Interviewer: The target is a BFN domain-containing protein from Bacillota.

Target sequence: MLIPVKVKQIVLDQTLNPVVLLGEPEGNQVLPIWVGPFEAQAIALAMQGILTPRPLTHDLLRSLCENLGVEVNKVLVQDIRDGTYYAELYLRQGDREVVVDARPSDAIALALRTNAPLYITEKVAAYTLNVEDLVSEDQAEELQQMLTDIKPEVDKKHLH

Starting minibinder: SIIEELKEEARRMLSKYKNEFEFLFGEKGISYEDVEEAVEYFSEDSLRRLLELLRDMLEAIMSI

In silico complex, binder last:
Amino acid sequence: MLIPVKVKQIVLDQTLNPVVLLGEPEGNQVLPIWVGPFEAQAIALAMQGILTPRPLTHDLLRSLCENLGVEVNKVLVQDIRDGTYYAELYLRQGDREVVVDARPSDAIALALRTNAPLYITEKVAAYTLNVEDLVSEDQAEELQQMLTDIKPEVDKKHLH
Amino acid sequence: SIIEELKEEARRMLSKYKNEFEFLFGEKGISYEDVEEAVEYFSEDSLRRLLELLRDMLEAIMSI
Repeated sequence: MLIPVKVKQIVLDQTLNPVVLLGEPEGNQVLPIWVGPFEAQAIALAMQGILTPRPLTHDLLRSLCENLGVEVNKVLVQDIRDGTYYAELYLRQGDREVVVDARPSDAIALALRTNAPLYITEKVAAYTLNVEDLVSEDQAEELQQMLTDIKPEVDKKHLH
Repeated sequence: SIIEELKEEARRMLSKYKNEFEFLFGEKGISYEDVEEAVEYFSEDSLRRLLELLRDMLEAIMSI
């Protein structure tokens, strides 16, 4: 069974290494995938809709698909072996269908540029984390209360 | 002053870790922009608590 996911965010770990967080749109489970800095940049640019003056590698990859009549049907993070994630690109060119092995980072960067759906397998989903285990409800409520406590002072600043 | 040093540190941390903040606290309905603006108006105690919350946030992410 394939589980639909999207890129929820890119974050930095303790040593400032980029981590892509995949998750169900409305879910609290996220899959962390460590990626290289160039690949993280490619994903971030696509998420923000930022265009560069010259096409970067993943823009070129999209252009190759377009110019050769190749449709990206879906991207699947298919497996994990010895701590390494494996992804597949499901491509169609006319009547021909091809499955291509790819790094998750490259597959995600292409999926965002082609609006292809992203999926993970049940095996890979076993490595998801619950977001609620990372920040407690009490911490969120405390921060919200701190904001509420100063609201009168913020509103005074915006008066004419 | 101590308060101004705390404000500068809070601004630095919020700017550096905006994505992490939005991921963890934004999903719980807390606006990054509201917190960033609030730094100017927080008491010393609130600034120290914010910095502790931000440190705890980073430790949680790094445990991934």

All structures and binding effects here are computed predictions, not measurements.

What does E37D do to the binder in the first trial?

Designer: Predicted affinity is about the same. E37, in the binder's third helix, only grazes target V154 and H158, and the shorter aspartate makes no lasting contact, so little is lost. The starting design stays.

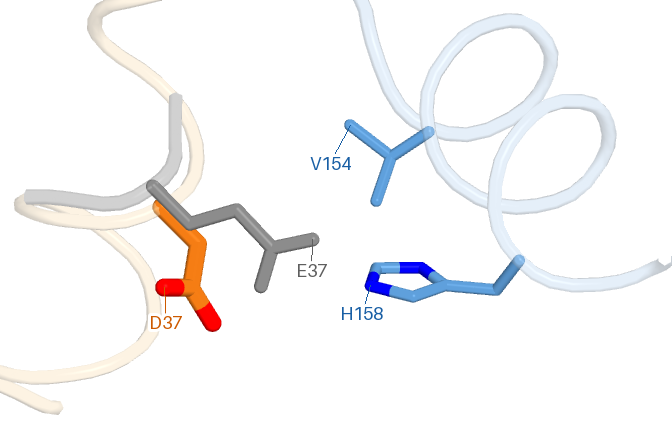
E37D, with the old side chain in gray, the new one in orange, and target V154 and H158 in blue. Only one of the repeated predictions is pictured each time, with dashes for its possible hydrogen bonds; some don't hold up in repeat predictions, and the text doesn't count them.

Interviewer: And E37H?

Designer: Again, predicted affinity hardly moves. Histidine also finds no stable partner, suggesting that this position contributes little. E37 is kept.

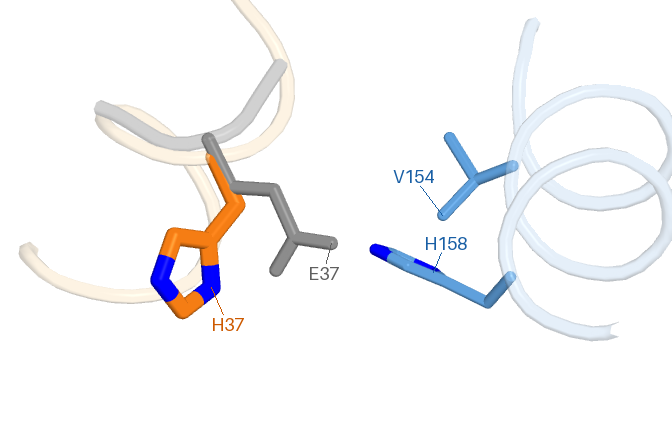
E37H beside target V154 and H158.

Interviewer: What about A38V, next door?

Designer: Predicted affinity is lower, so alanine stays. A38 rests against target I150, and a branched valine may be too bulky there. That is tentative, because the variant's placement on the target is uncertain.

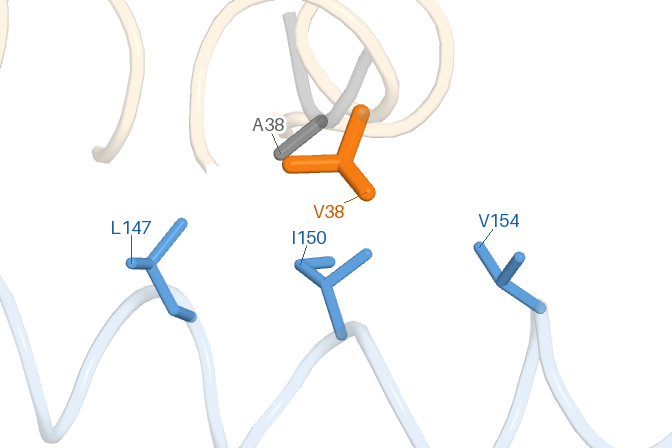
A38V with target L147, I150 and V154.

Interviewer: How does K28Q fare, in the second helix?

Designer: It leaves predicted affinity roughly level. Lysine lies against target V135 and A140 and forms a salt bridge with E137. Glutamine gives up the bridge but hydrogen-bonds to the V135 backbone, which may compensate. K28 remains.

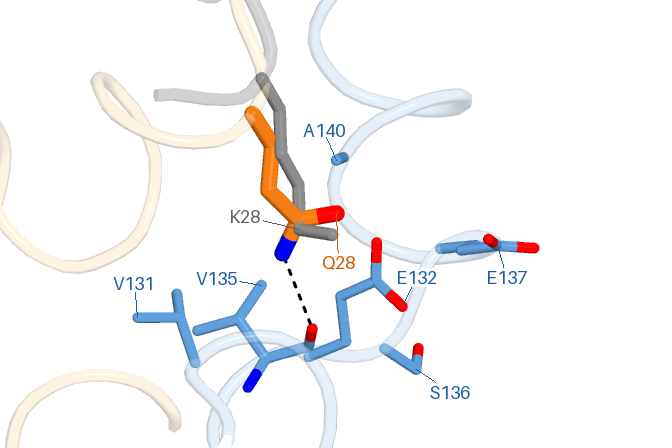
K28Q with target V135, E137 and A140 among its neighbours.

Interviewer: And E20W, in the same helix?

Designer: Predicted affinity is much higher. Like glutamate, tryptophan touches target V11 and hydrogen-bonds to the backbone of L12, but it also reaches target L21. Its broad ring plausibly buries more of this hydrophobic strand surface. This becomes the best design so far.

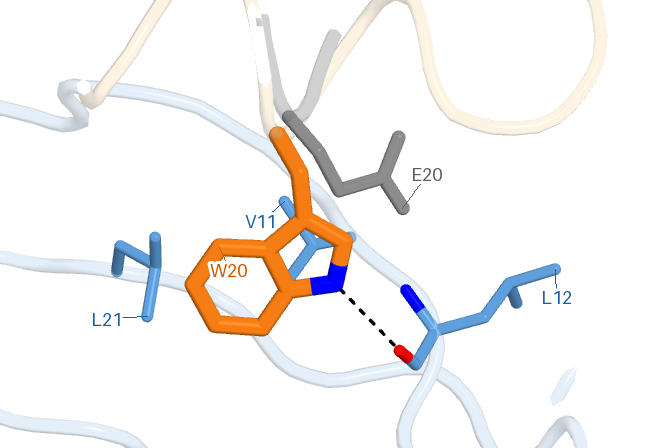
E20W with target V11, L12 and L21.

Interviewer: With W20 in place, what does K28V do?

Designer: It lowers predicted affinity and is dropped. In this design, lysine forms salt bridges with target E132 and E137 and touches V135 and A140. Valine keeps only A140. Losing those charge pairs without a replacement hydrogen bond may matter, or valine's branching near the backbone may suit the helix poorly.

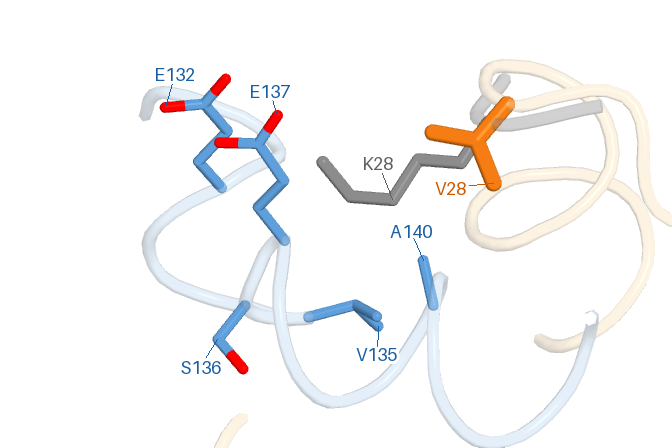
K28V near target E132, V135, E137 and A140.

Interviewer: What happens with L50W+L53T, in the fourth helix?

Designer: Predicted affinity is much lower, and both leucines stay. W50 settles against target L143, which L50 only brushes, while T53 trades target Q139 and L143 for V135. Binder F21 also loses target L143, and binder L24 loses target L134. A bulky ring and a small polar residue may together upset the hydrophobic packing, but neither can be blamed alone.

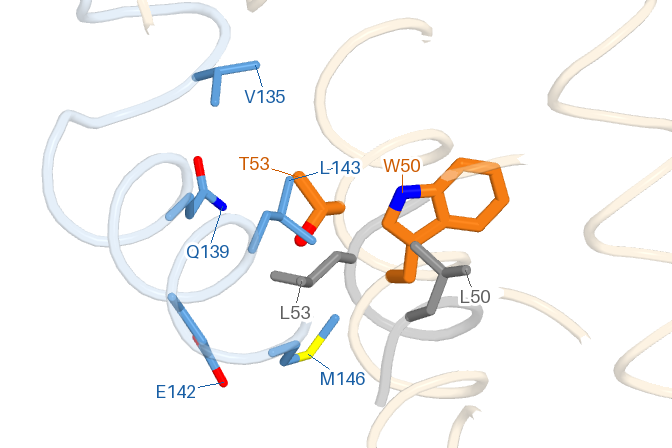
L50W+L53T with target V135, Q139, E142, L143 and M146.

Interviewer: What about W20H?

Designer: Predicted affinity comes out much lower, so W20 is retained. Histidine keeps target V11 and the backbone hydrogen bond, and adds packing against L12, but loses L21. Binder E27 also loses its salt bridge to target K8. In this setting, the smaller ring may cover the strands less well.

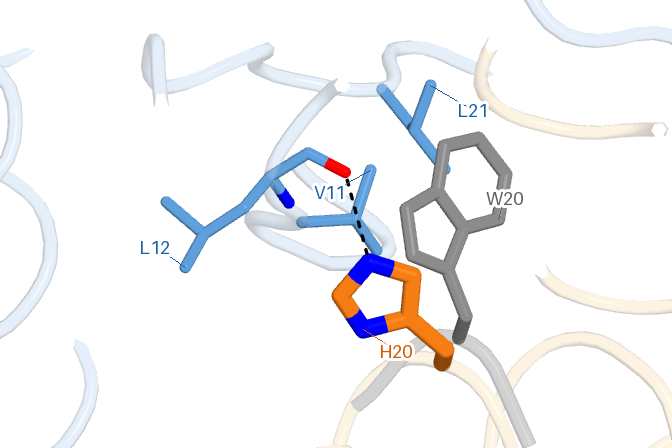
W20H with target V11, L12 and L21.

Interviewer: And W20Q+F25I?

Designer: Predicted affinity is higher, making this the best design so far. Q20 keeps target V11 and the L12 backbone bond but loses L21. In the same helix, F25 lies against target V135, A140 and L143, whereas I25 just skims L143.

Those losses don't explain a gain. Elsewhere, though, binder E27 picks up target V131, and binder M57 picks up target V135, so the helices may settle differently. This trial alone cannot separate the edits, and both carry forward.

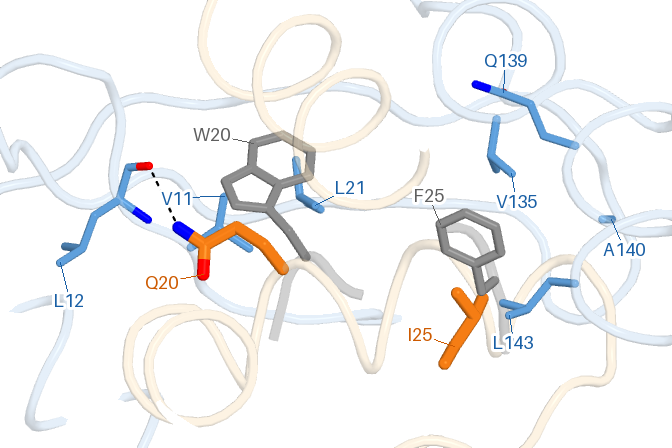
W20Q+F25I with target V11, L12, L21, V135, A140 and L143.

Interviewer: What does I3V do?

Designer: Predicted affinity is essentially unchanged. This position is in the first helix, and neither side chain holds a contact with the target. I3 stays.

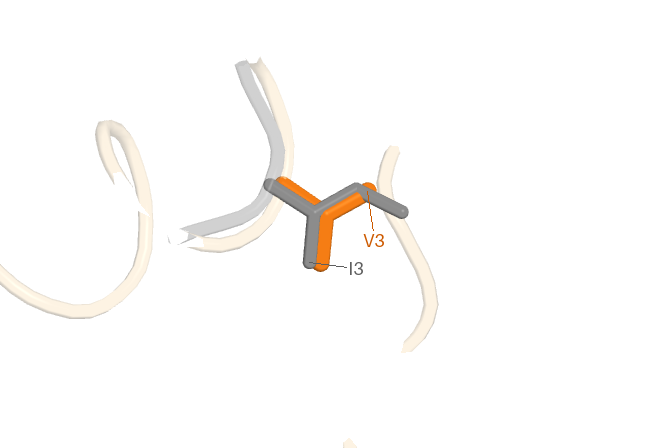
I3V, with no target residue near enough to draw.

Interviewer: How about N19Y+R49K?

Designer: The pair gives similar predicted affinity and is not adopted. In the second helix, Y19 still touches target Q9 but loses asparagine's hydrogen bond to the I10 backbone. In the fourth, K49 preserves arginine's salt bridge with target E142 and its contact with M146. New hydrogen bonds elsewhere, including binder E22 to target Q9, may offset the loss.

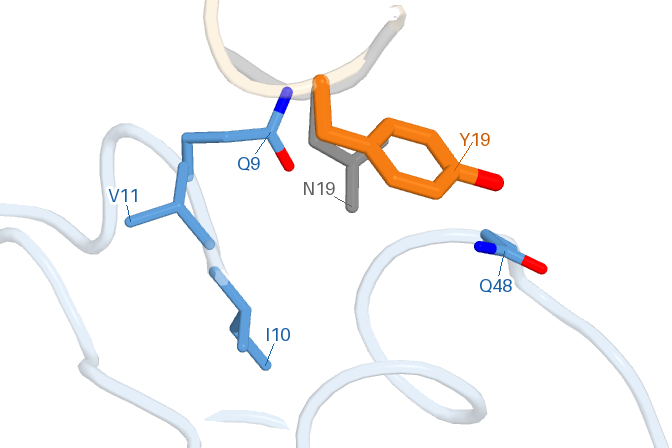
N19Y with target Q9, I10, V11 and Q48.

Interviewer: And S46D, in the fourth helix?

Designer: There is no clear change in predicted affinity. Aspartate meets target M146 more fully than serine does, but a charged group probably gains little against methionine. S46 remains.

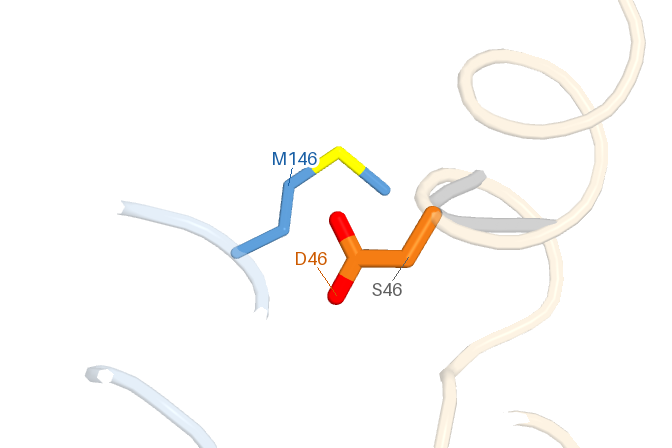
S46D beside target M146.

Interviewer: What comes of L50I?

Designer: Predicted affinity holds about steady, so L50 stays. Leucine brushes target L143 and M146, while isoleucine sits more firmly on L143. Rearranging the same hydrophobic bulk seems to offer little.

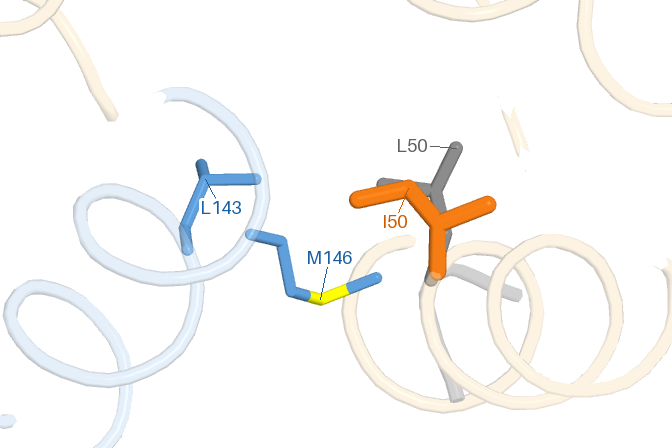
L50I with target L143 and M146.

Interviewer: What does Q20H do?

Designer: Predicted affinity is higher, and this is now the best design so far. Histidine keeps target V11 and the L12 backbone bond while adding packing against L12, which may help. Hydrogen bonds also appear from binder E22 to target Q9, and from binder K28 to the backbone of target V135.

Histidine loses to tryptophan when F25 is present, but here it replaces glutamine alongside I25. The two histidine designs differ only at position 25, so the chain of comparisons favors I25 when H20 is present.

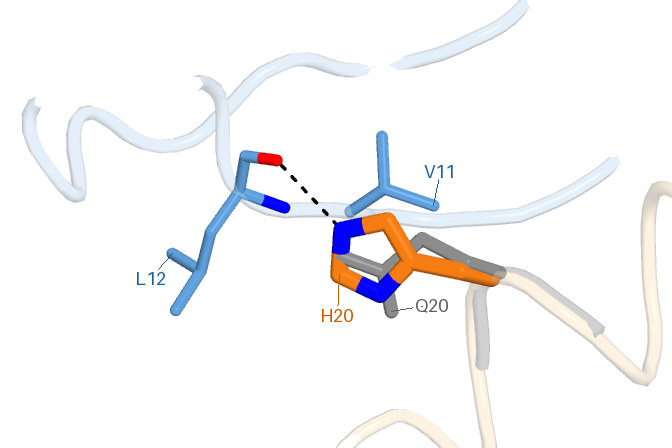
Q20H with target V11 and L12.

Interviewer: How does Y41L fare, in the third helix?

Designer: Predicted affinity is much the same. Tyrosine spans target I150, E153, V154 and K157, while leucine keeps only I150. The outer contacts may be worth little, or a new contact between binder L53 and target L143 may compensate. Y41 is kept.

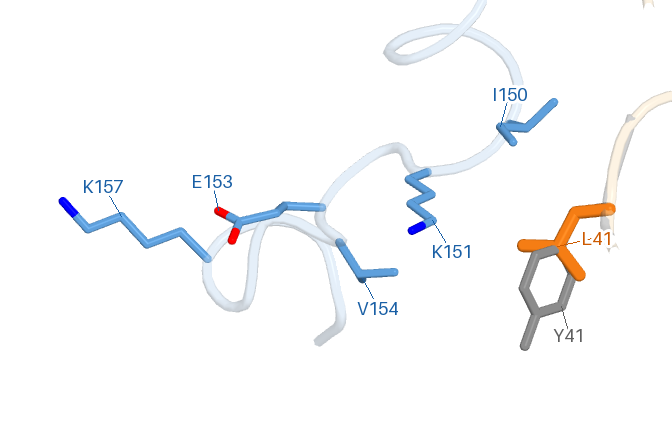
Y41L with target I150, E153, V154 and K157.

Interviewer: And R49E?

Designer: It makes little difference to predicted affinity. The salt bridge with target E142 gives way to like charges close together, though glutamate packs against both E142 and M146. Perhaps water screens the charges, making that bridge inexpensive to lose. R49 stays.

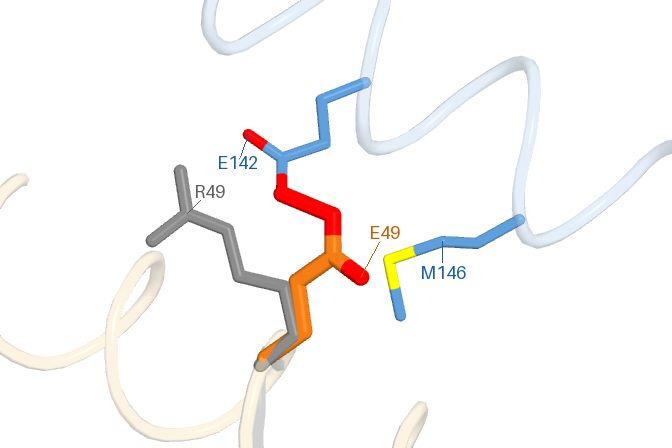
R49E with target E142 and M146.

Interviewer: What about H20Q+L50F?

Designer: Predicted affinity is lower, and neither edit is kept. Q20 retains target V11 but loses both the packing and the hydrogen bond at L12, while F50 gains firmer contact with target L143 and M146. The drop fits the earlier preference for histidine over glutamine, but phenylalanine's share is unknown.

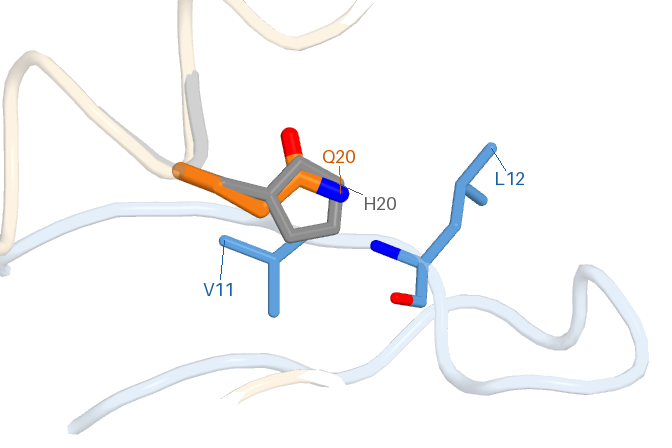
H20Q with target V11 and L12.

Interviewer: What happens with F23S+D34T?

Designer: Predicted affinity is much lower, so the pair is discarded. F23, in the second helix, covers target K8, Q9, L21 and V30, whereas D34, in the third, hardly reaches target L147. Losing the aromatic ring is a plausible cause, but the edits are not separated, and the variant cannot be placed reliably on the target.

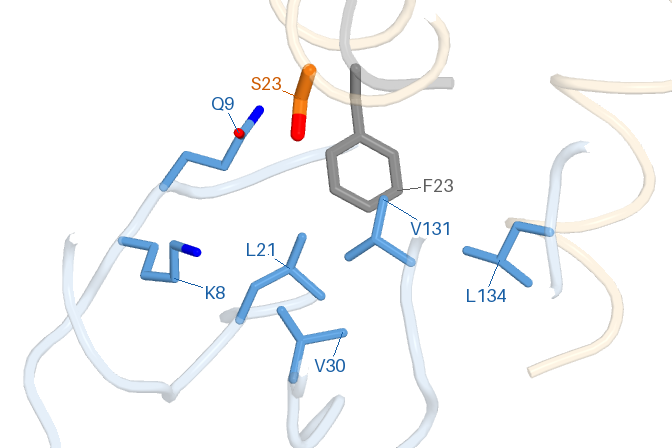
F23S with target K8, Q9, L21 and V30 among its neighbours.

Interviewer: And K28G?

Designer: Predicted affinity stays about level, and K28 remains. Glycine loses the salt bridges to target E132 and E137 and the bond to the V135 backbone, leaving a faint touch on A140. New contacts, such as binder I61 with target L134, may compensate. Since glutamine and glycine are both tolerated, valine's penalty may reflect shape more than lost charge, although the surrounding designs differ.

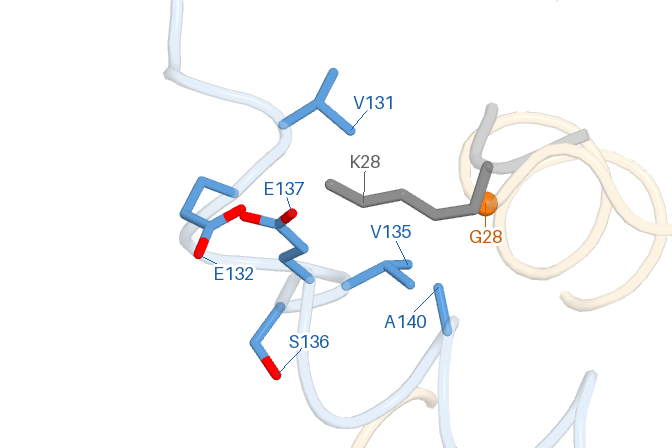
K28G near target E132, V135, E137 and A140.

Interviewer: Which design is best overall?

Designer: The one carrying E20H+F25I relative to the start. Its predicted affinity is much higher than the starting design's, and its interface is modelled with confidence.

Final sequence: SIIEELKEEARRMLSKYKNHFEFLIGEKGISYEDVEEAVEYFSEDSLRRLLELLRDMLEAIMSI

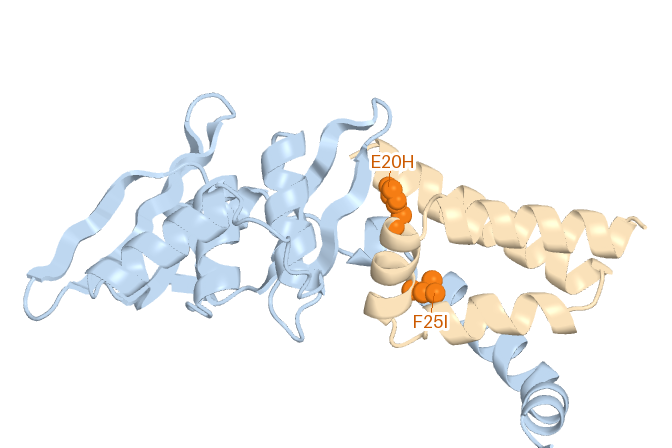
The final complex, with the target in pale blue, the binder in pale orange, and the E20H+F25I side chains as orange spheres.

Interviewer: What does this target want from a binder?

Designer: The predictions favor covering the target's strands with the binder's second helix. Binder F23 lays an aromatic ring over target L21 and V30, while position 20 packs on target V11 and bonds to the L12 backbone. Rings do best at 20, but context matters: tryptophan leads alongside F25, and histidine beats glutamine alongside the smaller I25. Tryptophan with I25 is untested.

Along the target's helical stretch, the favored design offers hydrophobic side chains: binder L24, I25, I30, V35 and F42 cover target residues from L134 to I150. Small alanine is preferred to valine at binder position 38. Salt bridges from binder positions 28 and 49 appear individually dispensable, and the edits at 3, 37, 41 and 46 change little.

The predictions argue against valine at 28 or 38, H20 together with F25, and the pairs L50W+L53T, H20Q+L50F and F23S+D34T. Overall, they appear to favor side chains that fit well together over simply adding contacts.